Scientist: The target is a glycosyltransferase from Limosilactobacillus.

Target sequence: MKNKSYPPFSVLMSVYKNEKAQYLDASLKSIENQSIIPNEIVLVEDGPLTKDLYRVIDTHKNRFSENFKIVALNKNQGLGNALRIGTKYVSTNWIARMDTDDIAAPNRFELQLREIKKSTIGSYRRPSR

Starting nanobody, numbered sequentially: QVQLVESGGGLVQAGGSLRLSCAASGSTSRIFRMGWYRQAPGKERELVAAIILRGDSTYYADSVKGRFTISRDNAKNTVYLQMNSLKPEDTAVYYCAANLVGSNNPYWGQGTQVTVSS

The two are predicted to dock like this:
């Protein structure tokens, strides 16, 4: 097998109470089903969530184990602030941002990683703080 | 630290069936996902089916849904791909892959050829 090795990368997401649990579930499944899976998922809970959202999160946390990091905020701070806080918990140099209602095509991350190899500067480089 | 050995490939007539096996050995306790990929000549490698071992959550590419089934035997660290209603476009080298906790690059098997004649 002629294998390409891609750099580690993280998926960063933020969810708040108005998100539908089935959308979050489908979104997380699409990440799990990628041809190249992320090194970690960082999910920010932007304030308290519904029971159905917690159940979905628990299911996927159990599947991804140590690769799934939860950052729970006491109150809703809005998408921008939630993602900025979540960035502090990212442990790789490359971040793929994904909305909780997005469905990623099966090769999305692989294609994005190929573009990084062609580019001298990563569009997905870890943000400066 | 993980070795994957595929078996079960071969030549089969269209409409036929094959069952691929992938046995994992070595440091298998860190494996969280196993999958089957295929690559036809001149084509990109594609994910065909995957299983997340915790909870047996499965995935299938649209091109194989309803025809292929991924399963596993926990006691033997073995993953299977049952391929039914095979079509000539299923002709490819099939690779087993294992994803380990903490890494985004899988371990790969050597591949097994599947050829479906019309």
């Amino acid at each position: 097998m002629k294998n390409k090795s891609y750099p580690p990368f993280s998926v960063l997401m933020s969810v708040y109470k108005n998100e539908k649990a089935q959308y979050l579930d489908a979104s997380l499944k699409s990440i799990e089903n990628q041809s190249i899976i992320p090194n970690e998922i960082v999910l920010v809970e932007d304030g308290p969530l519904t029971k159905d959202l917690y159940r979905v999160i628990d299911t996927h946390k159990n599947r991804f184990s140590e690769n799934f990091k939860i950052v729970a905020l006491n109150k809703n701070q809005g998408l921008g602030n939630a993602l900025r806080i979540g960035t502090k918990y990212v442990s790789t140099n490359w971040i793929a941002r994904m909305d909780t209602d997005d469905i990623a095509a099966p090769n999305r991350f692989e294609l994005q990683l190929r573009e990084i190899k062609k580019s001298t500067i990563g569009s997905y480089r870890r943000p400066s703080r | 630290q993980v070795q994957l050995v595929e078996s079960g490939g071969g030549l089969v007539q269209a409409g036929g069936s094959l069952r691929l096996s992938c046995a994992a050995s070595g440091s298998t306790s860190r494996i969280f996902r196993m999958g089957w990929y295929r690559q036809a000549p001149g084509k990109e490698r594609e994910l065909v089916a995957a299983i997340i071992l915790r909870g047996d959550s499965t995935y299938y590419a649209d091109s194989v849904k309803g025809r292929f089934t991924i399963s596993r035997d926990n006691a033997k660290n073995t993953v299977y791909l049952q391929m039914n209603s095979l079509k000539p476009e299923d002709t490819a080298v099939y690779y087993c892959a294992a994803n380990l906790v903490g890494s985004n690059n899988p371990y790969w098997g050597q591949g097994t050829q599947v050829t479906v004649s019309s």

All structures and changes in binding here are computed, not measured.

What does the first step, p.Arg30Tyr/p.Asn99Val/p.Asn104Ile, do?

Colleague: On the target, Arg30 grazes Glu66, Asn99 rests on Ile37, and Asn104 hydrogen-bonds to the Pro7 backbone beside Asn39. The variant is predicted to bind far worse, with no reliable pose. Isoleucine cannot make that side-chain bond, but the three mutations share the blame.

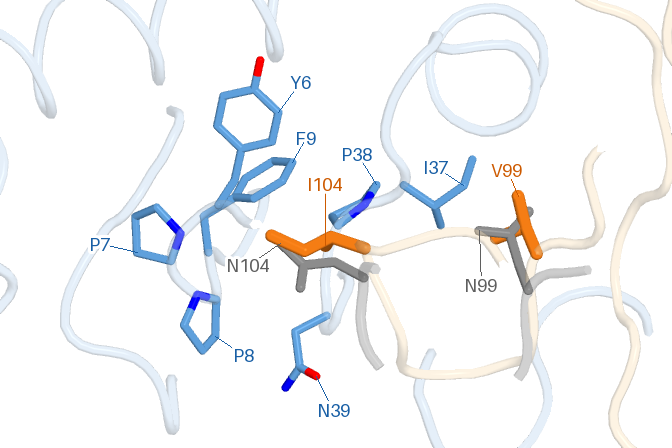
Close-up of p.Asn104Ile/p.Asn99Val near target Pro7, Ile37 and Asn39, with old side chains gray, new ones orange and target residues blue. The close-ups each come from a single predicted structure, whose polar contacts are dashed; the text counts only contacts that most of the models share.

Scientist: And p.Ser103Asn, in CDR3?

Colleague: Ser103 only brushes target Asn39. Computed binding goes up, making this the reference, our best design so far. Asn103 itself adds little contact, but the binder's Gly102 backbone now bonds to target Asn39, so the loop may be better seated.

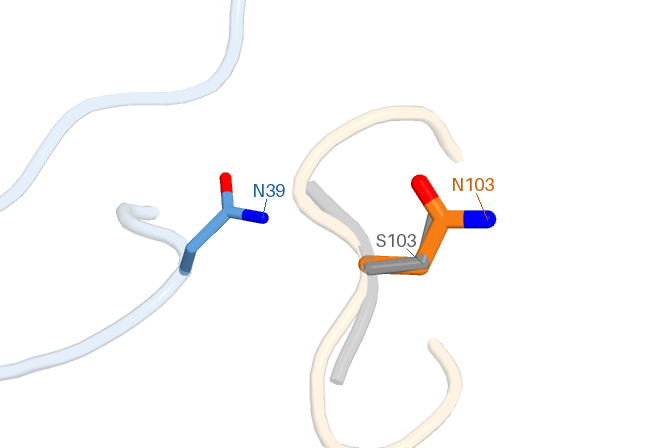
Close-up of p.Ser103Asn with target Asn39.

Scientist: What about p.Asn104Gln next door?

Colleague: Asn104 bonds to the target's Pro7 backbone and lies against Phe9, Pro38 and Asn39. Glutamine comes out behind in the prediction. It only touches target Pro8, and the binder's Gly102 bond disappears too. The longer amide seems misplaced in this version of the loop.

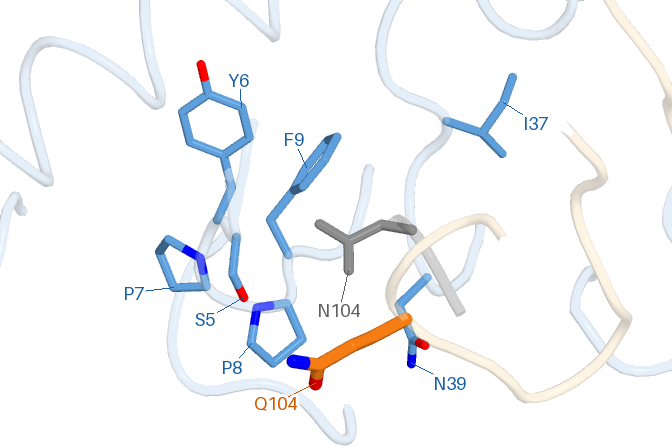
Close-up of p.Asn104Gln with target Pro7, Pro8, Phe9 and Asn39.

Scientist: How does p.Ile52Tyr/p.Tyr59Leu/p.Asn104Leu fare?

Colleague: In CDR2, Ile52 sits against target Glu32 and Arg63, and Tyr59 against Asn33, while CDR3's Asn104 holds the Pro7 backbone. The combination is far inferior by the score, and its placement is uncertain. Again the amide at 104 is lost, though either CDR2 mutation could contribute.

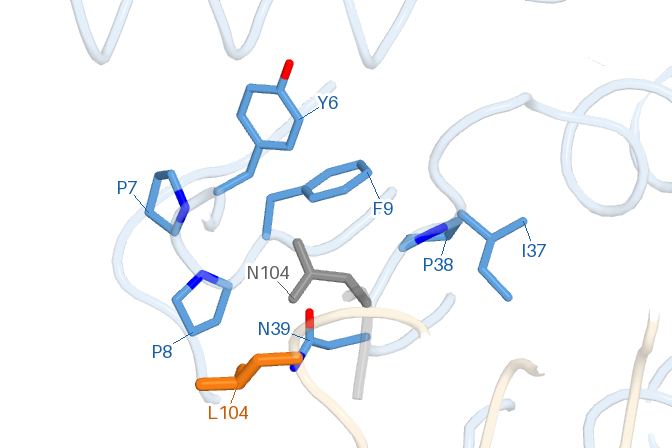
Close-up of p.Asn104Leu, overlaid on the earlier pose, with target Pro7, Phe9 and Asn39.

Scientist: Suppose only that isoleucine changes, with p.Ile52Asn?

Colleague: Ile52 spans target Glu32 and Arg63, and replacing it is predicted to weaken binding. Asparagine keeps only the Arg63 contact. Charged side chains have nonpolar stems, which isoleucine probably covers better.

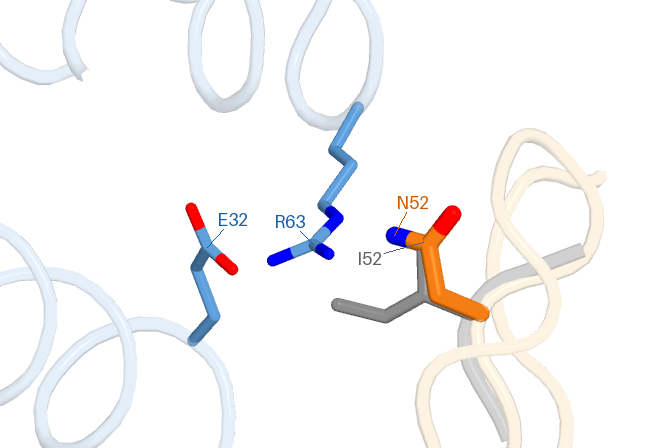
Close-up of p.Ile52Asn with target Glu32 and Arg63.

Scientist: What happens with p.Arg30Lys/p.Val101Pro/p.Asn104Gln?

Colleague: In the reference, Arg30 forms a salt bridge with target Glu66, Val101 leans on that same glutamate, and Asn104 bonds to the Pro7 backbone. Computed binding goes up sharply, and all three mutations enter the reference. Lys30 has no lasting contact, Pro101 meets target Phe64, and Gln104 bonds to both the Pro7 backbone and Asn39. Proline may shape the loop so that glutamine fits, but its contribution isn't isolated.

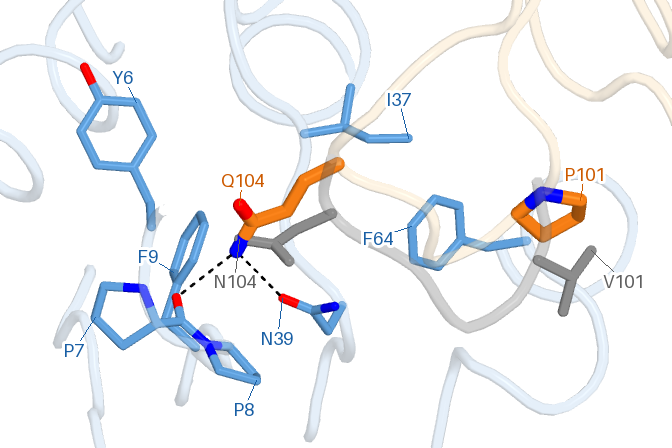
Close-up of p.Asn104Gln/p.Val101Pro with target Pro7, Asn39 and Phe64.

Scientist: Does p.Asp56Glu matter?

Colleague: Asp56, in CDR2, has no consistent target partner. Computed binding is essentially unchanged, so aspartate stays. Glutamate finds no partner either, which probably explains the indifference.

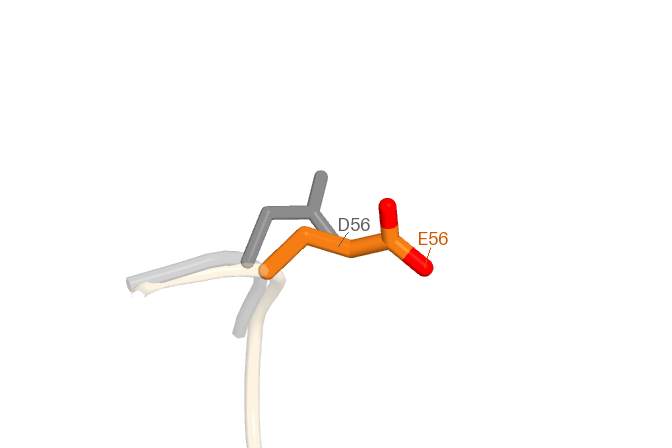
Close-up of p.Asp56Glu, with no target residue near enough to draw.

Scientist: And p.Arg33Gly/p.Thr58Gly/p.Pro106Gln?

Colleague: CDR1's Arg33 hydrogen-bonds to the backbone of target Glu32 and Gln34, while Thr58 and Pro106 just skim target Asn33 and Asn3, respectively. The variant falls far behind in the prediction, without a dependable pose. Losing arginine's bonds is a plausible cause, although two new glycines could also loosen the binder.

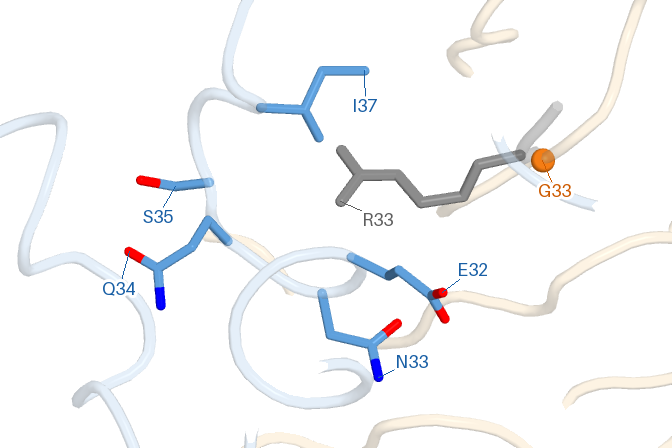
Close-up of p.Arg33Gly, overlaid on the earlier pose, with target Glu32, Gln34 and Ile37.

Scientist: What does p.Pro101Tyr do in CDR3?

Colleague: Pro101 rests on target Phe64. With tyrosine, the design is predicted to bind much worse. Tyr101 actually touches more, bonding to the target's Arg63 backbone and contacting Phe64, Ser65 and Glu66, but the binder's Phe32 loses target Glu32 and Arg63. The large ring may disturb its neighbor, or the loop may need proline's rigidity.

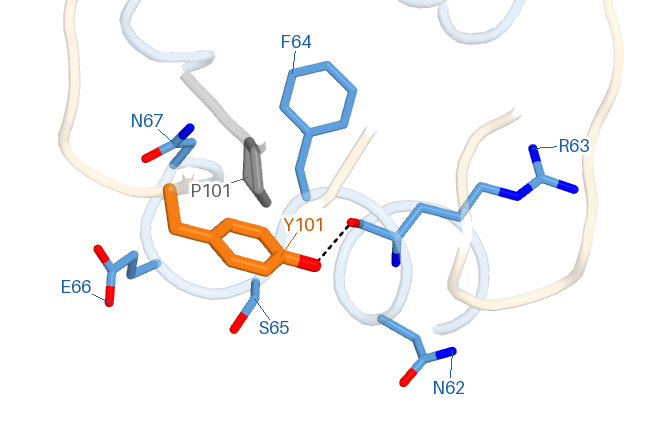
Close-up of p.Pro101Tyr with target Arg63, Phe64, Ser65 and Glu66.

Scientist: How about p.Ser57Asn, in CDR2?

Colleague: Ser57 lies at the edge of contact with target Lys29, Asn33 and Arg63. The mutation is predicted to strengthen binding and joins the reference. Asn57 hydrogen-bonds to the target's Lys29 backbone, Glu32 and Asn33, and the binder's Asp56 gains salt bridges to Lys29 and Arg63. An amide reaches farther than serine and both donates and accepts bonds, which likely suits this polar helix.

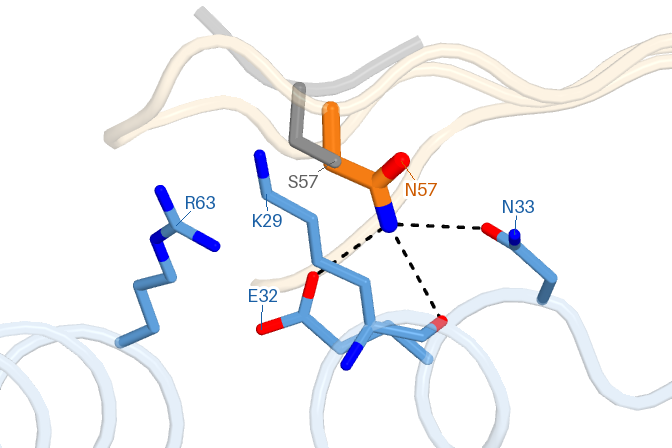
Close-up of p.Ser57Asn with target Lys29, Glu32, Asn33 and Arg63.

Scientist: What follows from p.Phe32Ile, in CDR1?

Colleague: Phe32 nestles among target Glu32, Ile37, Arg63 and Phe64. Computed binding goes down steeply. Isoleucine only grazes Ile37 and Arg63, suggesting that this patch needs the ring's breadth as well as its hydrophobicity.

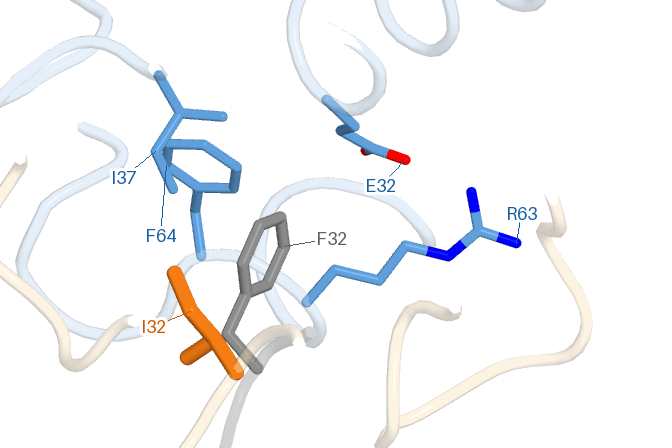
Close-up of p.Phe32Ile with target Glu32, Ile37, Arg63 and Phe64.

Scientist: And p.Ile52Glu/p.Gly102Ser/p.Pro106Tyr together?

Colleague: Ile52 covers target Glu32 and Arg63, Gly102 bonds through its backbone to Asn39, and the binder's Pro106 brushes Asn3. By the score this is far inferior, and no trustworthy pose emerges. Glutamate might repel target Glu32, or the other mutations might distort CDR3.

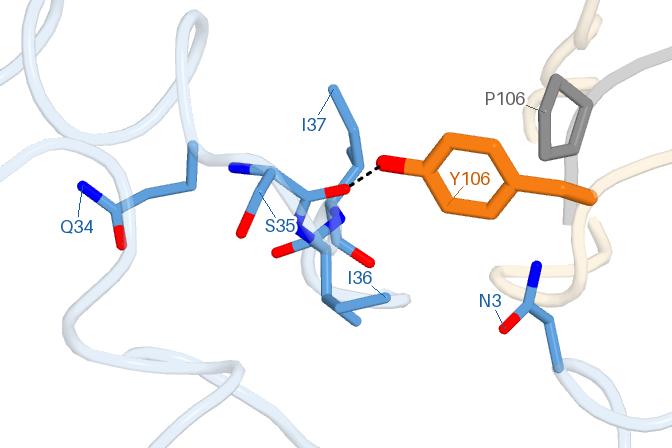
Close-up of p.Pro106Tyr with target Asn3, Ser35 and Ile37.

Scientist: What about p.Tyr59Trp/p.Pro101Ala/p.Asn105His?

Colleague: Tyr59 contacts the target's Asn33 and Pro106, Pro101 its Phe64, and Asn105 its Asn3. The trio is predicted to weaken binding greatly. Yet each replacement keeps those partners, and His105 adds a bond to the target's Lys4 backbone. The binder's Asp56 does lose its salt bridges, but the contacts don't single out a cause.

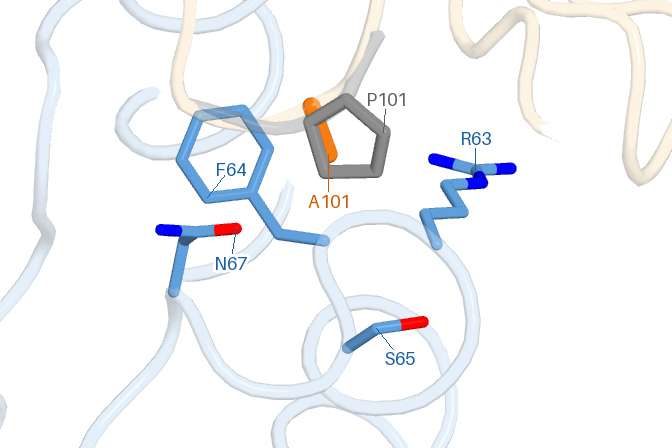
Close-up of p.Pro101Ala with target Arg63, Phe64 and Ser65.

Scientist: How does p.Phe32Met/p.Arg33Thr/p.Tyr59Gly compare?

Colleague: Phe32 covers the patch around target Ile37 and Phe64, Arg33 bonds to the Glu32 and Gln34 backbone, and Tyr59 lies on Asn33. The variant is predicted to bind far worse and cannot be placed reliably. Removing two rings and a long hydrogen-bond donor probably strips away too much interface.

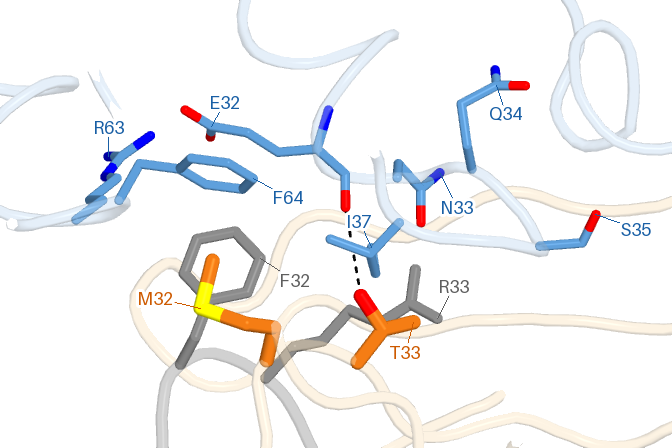
Close-up of p.Phe32Met/p.Arg33Thr with target Glu32, Gln34, Ile37 and Phe64.

Scientist: Take p.Arg54Asp/p.Gly102Tyr/p.Asn105Glu next.

Colleague: Arg54 skims target Asn62 and Arg63, Gly102 makes its backbone bond to Asn39, and Asn105 touches Asn3. Computed binding drops a long way, leaving the pose unresolved. Tyrosine may not fit where glycine approaches the target, but the two new negative charges could also matter.

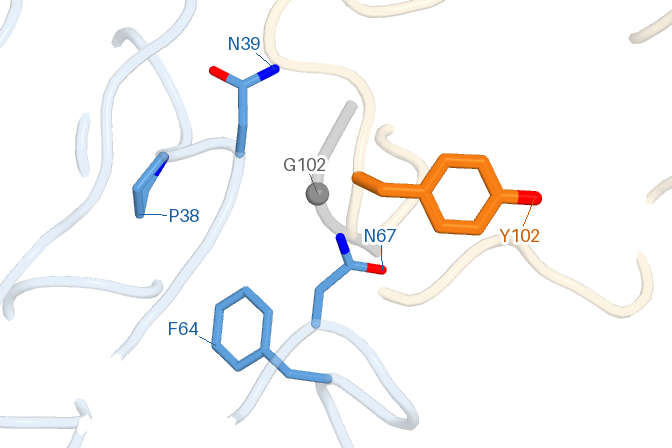
Close-up of p.Gly102Tyr with target Pro38, Asn39, Phe64 and Asn67.

Scientist: What if we restore the original residue with p.Gln104Asn?

Colleague: Gln104 bonds to the target's Pro7 backbone and Asn39, and lies against Ile36. The reversal comes out far behind in the prediction. Asparagine keeps both bonds, so local contacts explain little, though the binder's Phe32 loses target Glu32 and its Asp56 loses Lys29. Since asparagine was favored earlier, the preferred length apparently depends on the other mutations present.

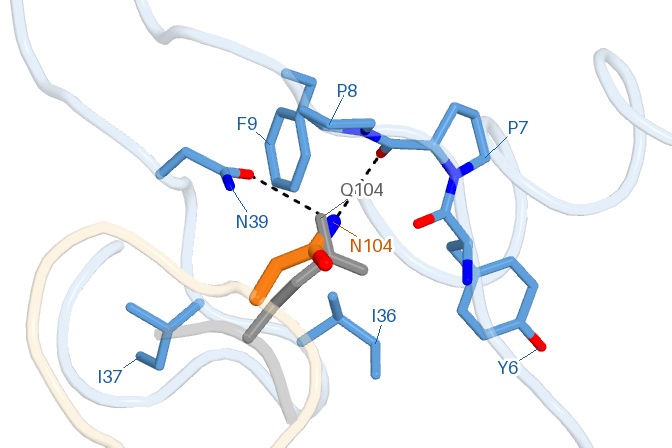
Close-up of p.Gln104Asn with target Pro7, Phe9, Ile36 and Asn39.

Scientist: And p.Arg54Trp/p.Tyr59Thr/p.Gly102Met?

Colleague: Arg54 lightly touches target Asn62 and Arg63, Tyr59 rests on the target's Asn33 and Pro106, and Gly102 bonds to Asn39. The result is much inferior by the score, with no convincing pose. Crowding at 102 is possible, though glycine is never replaced alone.

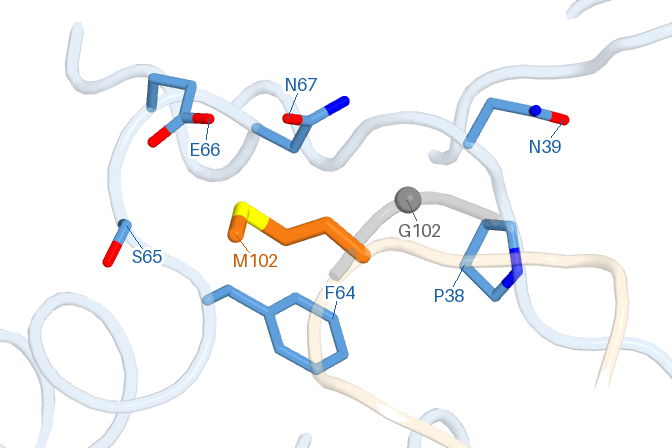
Close-up of p.Gly102Met with target Pro38, Asn39, Phe64 and Asn67.

Scientist: What does p.Asn57Leu do?

Colleague: Asn57 bonds to the target's Lys29 backbone, Glu32 and Asn33. Leucine is predicted to weaken binding severely. It still touches Lys29, but the hydrogen bonds vanish. As the two residues are similar in size, the amide's polarity is probably what counts.

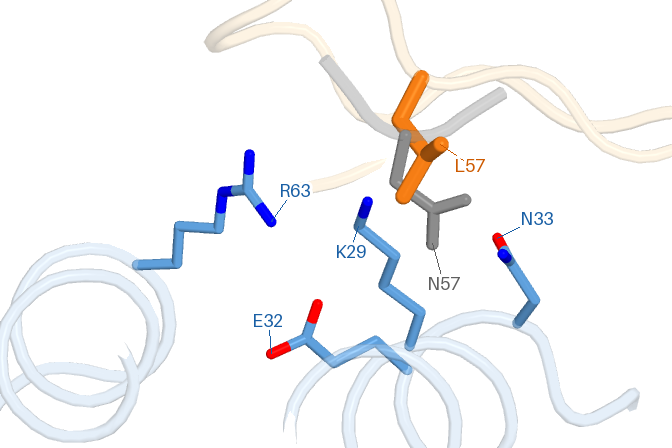
Close-up of p.Asn57Leu with target Lys29, Glu32, Asn33 and Arg63.

Scientist: Which design is best overall?

Colleague: The one carrying p.Arg30Lys/p.Ser57Asn/p.Val101Pro/p.Ser103Asn/p.Asn104Gln. It is predicted to bind far better than the start, with a confidently modelled interface.

Final sequence: QVQLVESGGGLVQAGGSLRLSCAASGSTSKIFRMGWYRQAPGKERELVAAIILRGDNTYYADSVKGRFTISRDNAKNTVYLQMNSLKPEDTAVYYCAANLPGNQNPYWGQGTQVTVSS

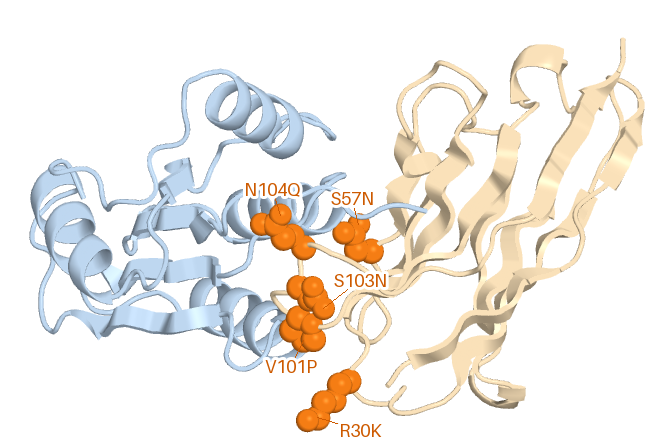
The whole final complex, with the target pale blue, the binder pale orange and side chains that differ from the start as orange spheres.

Scientist: So what does this target want from a binder?

Colleague: The predictions favor an aromatic ring at binder position 32 against target Ile37 and Phe64, a nonpolar residue at 52 across Glu32 and Arg63, and asparagine at 57 bonding to the Lys29–Asn33 stretch, with the binder's Asp56 supplying salt bridges. In CDR3 they favor proline at 101, asparagine at 103 and, in that setting, glutamine at 104 reaching target Pro7 and Asn39.

The binder's Arg33, Tyr59 and Gly102 look worth keeping, though they change only alongside other mutations. Its framework contributes too, with Glu44 pairing with target Lys4 and Arg114, and Tyr37 bonding to the Ser35 backbone.

The predictions argue against shrinking the ring at 32, putting a bulky ring at 101, or swapping the amide at 57 for a hydrophobic side chain. The same caution probably applies at 104, where hydrophobic residues appear only in combinations.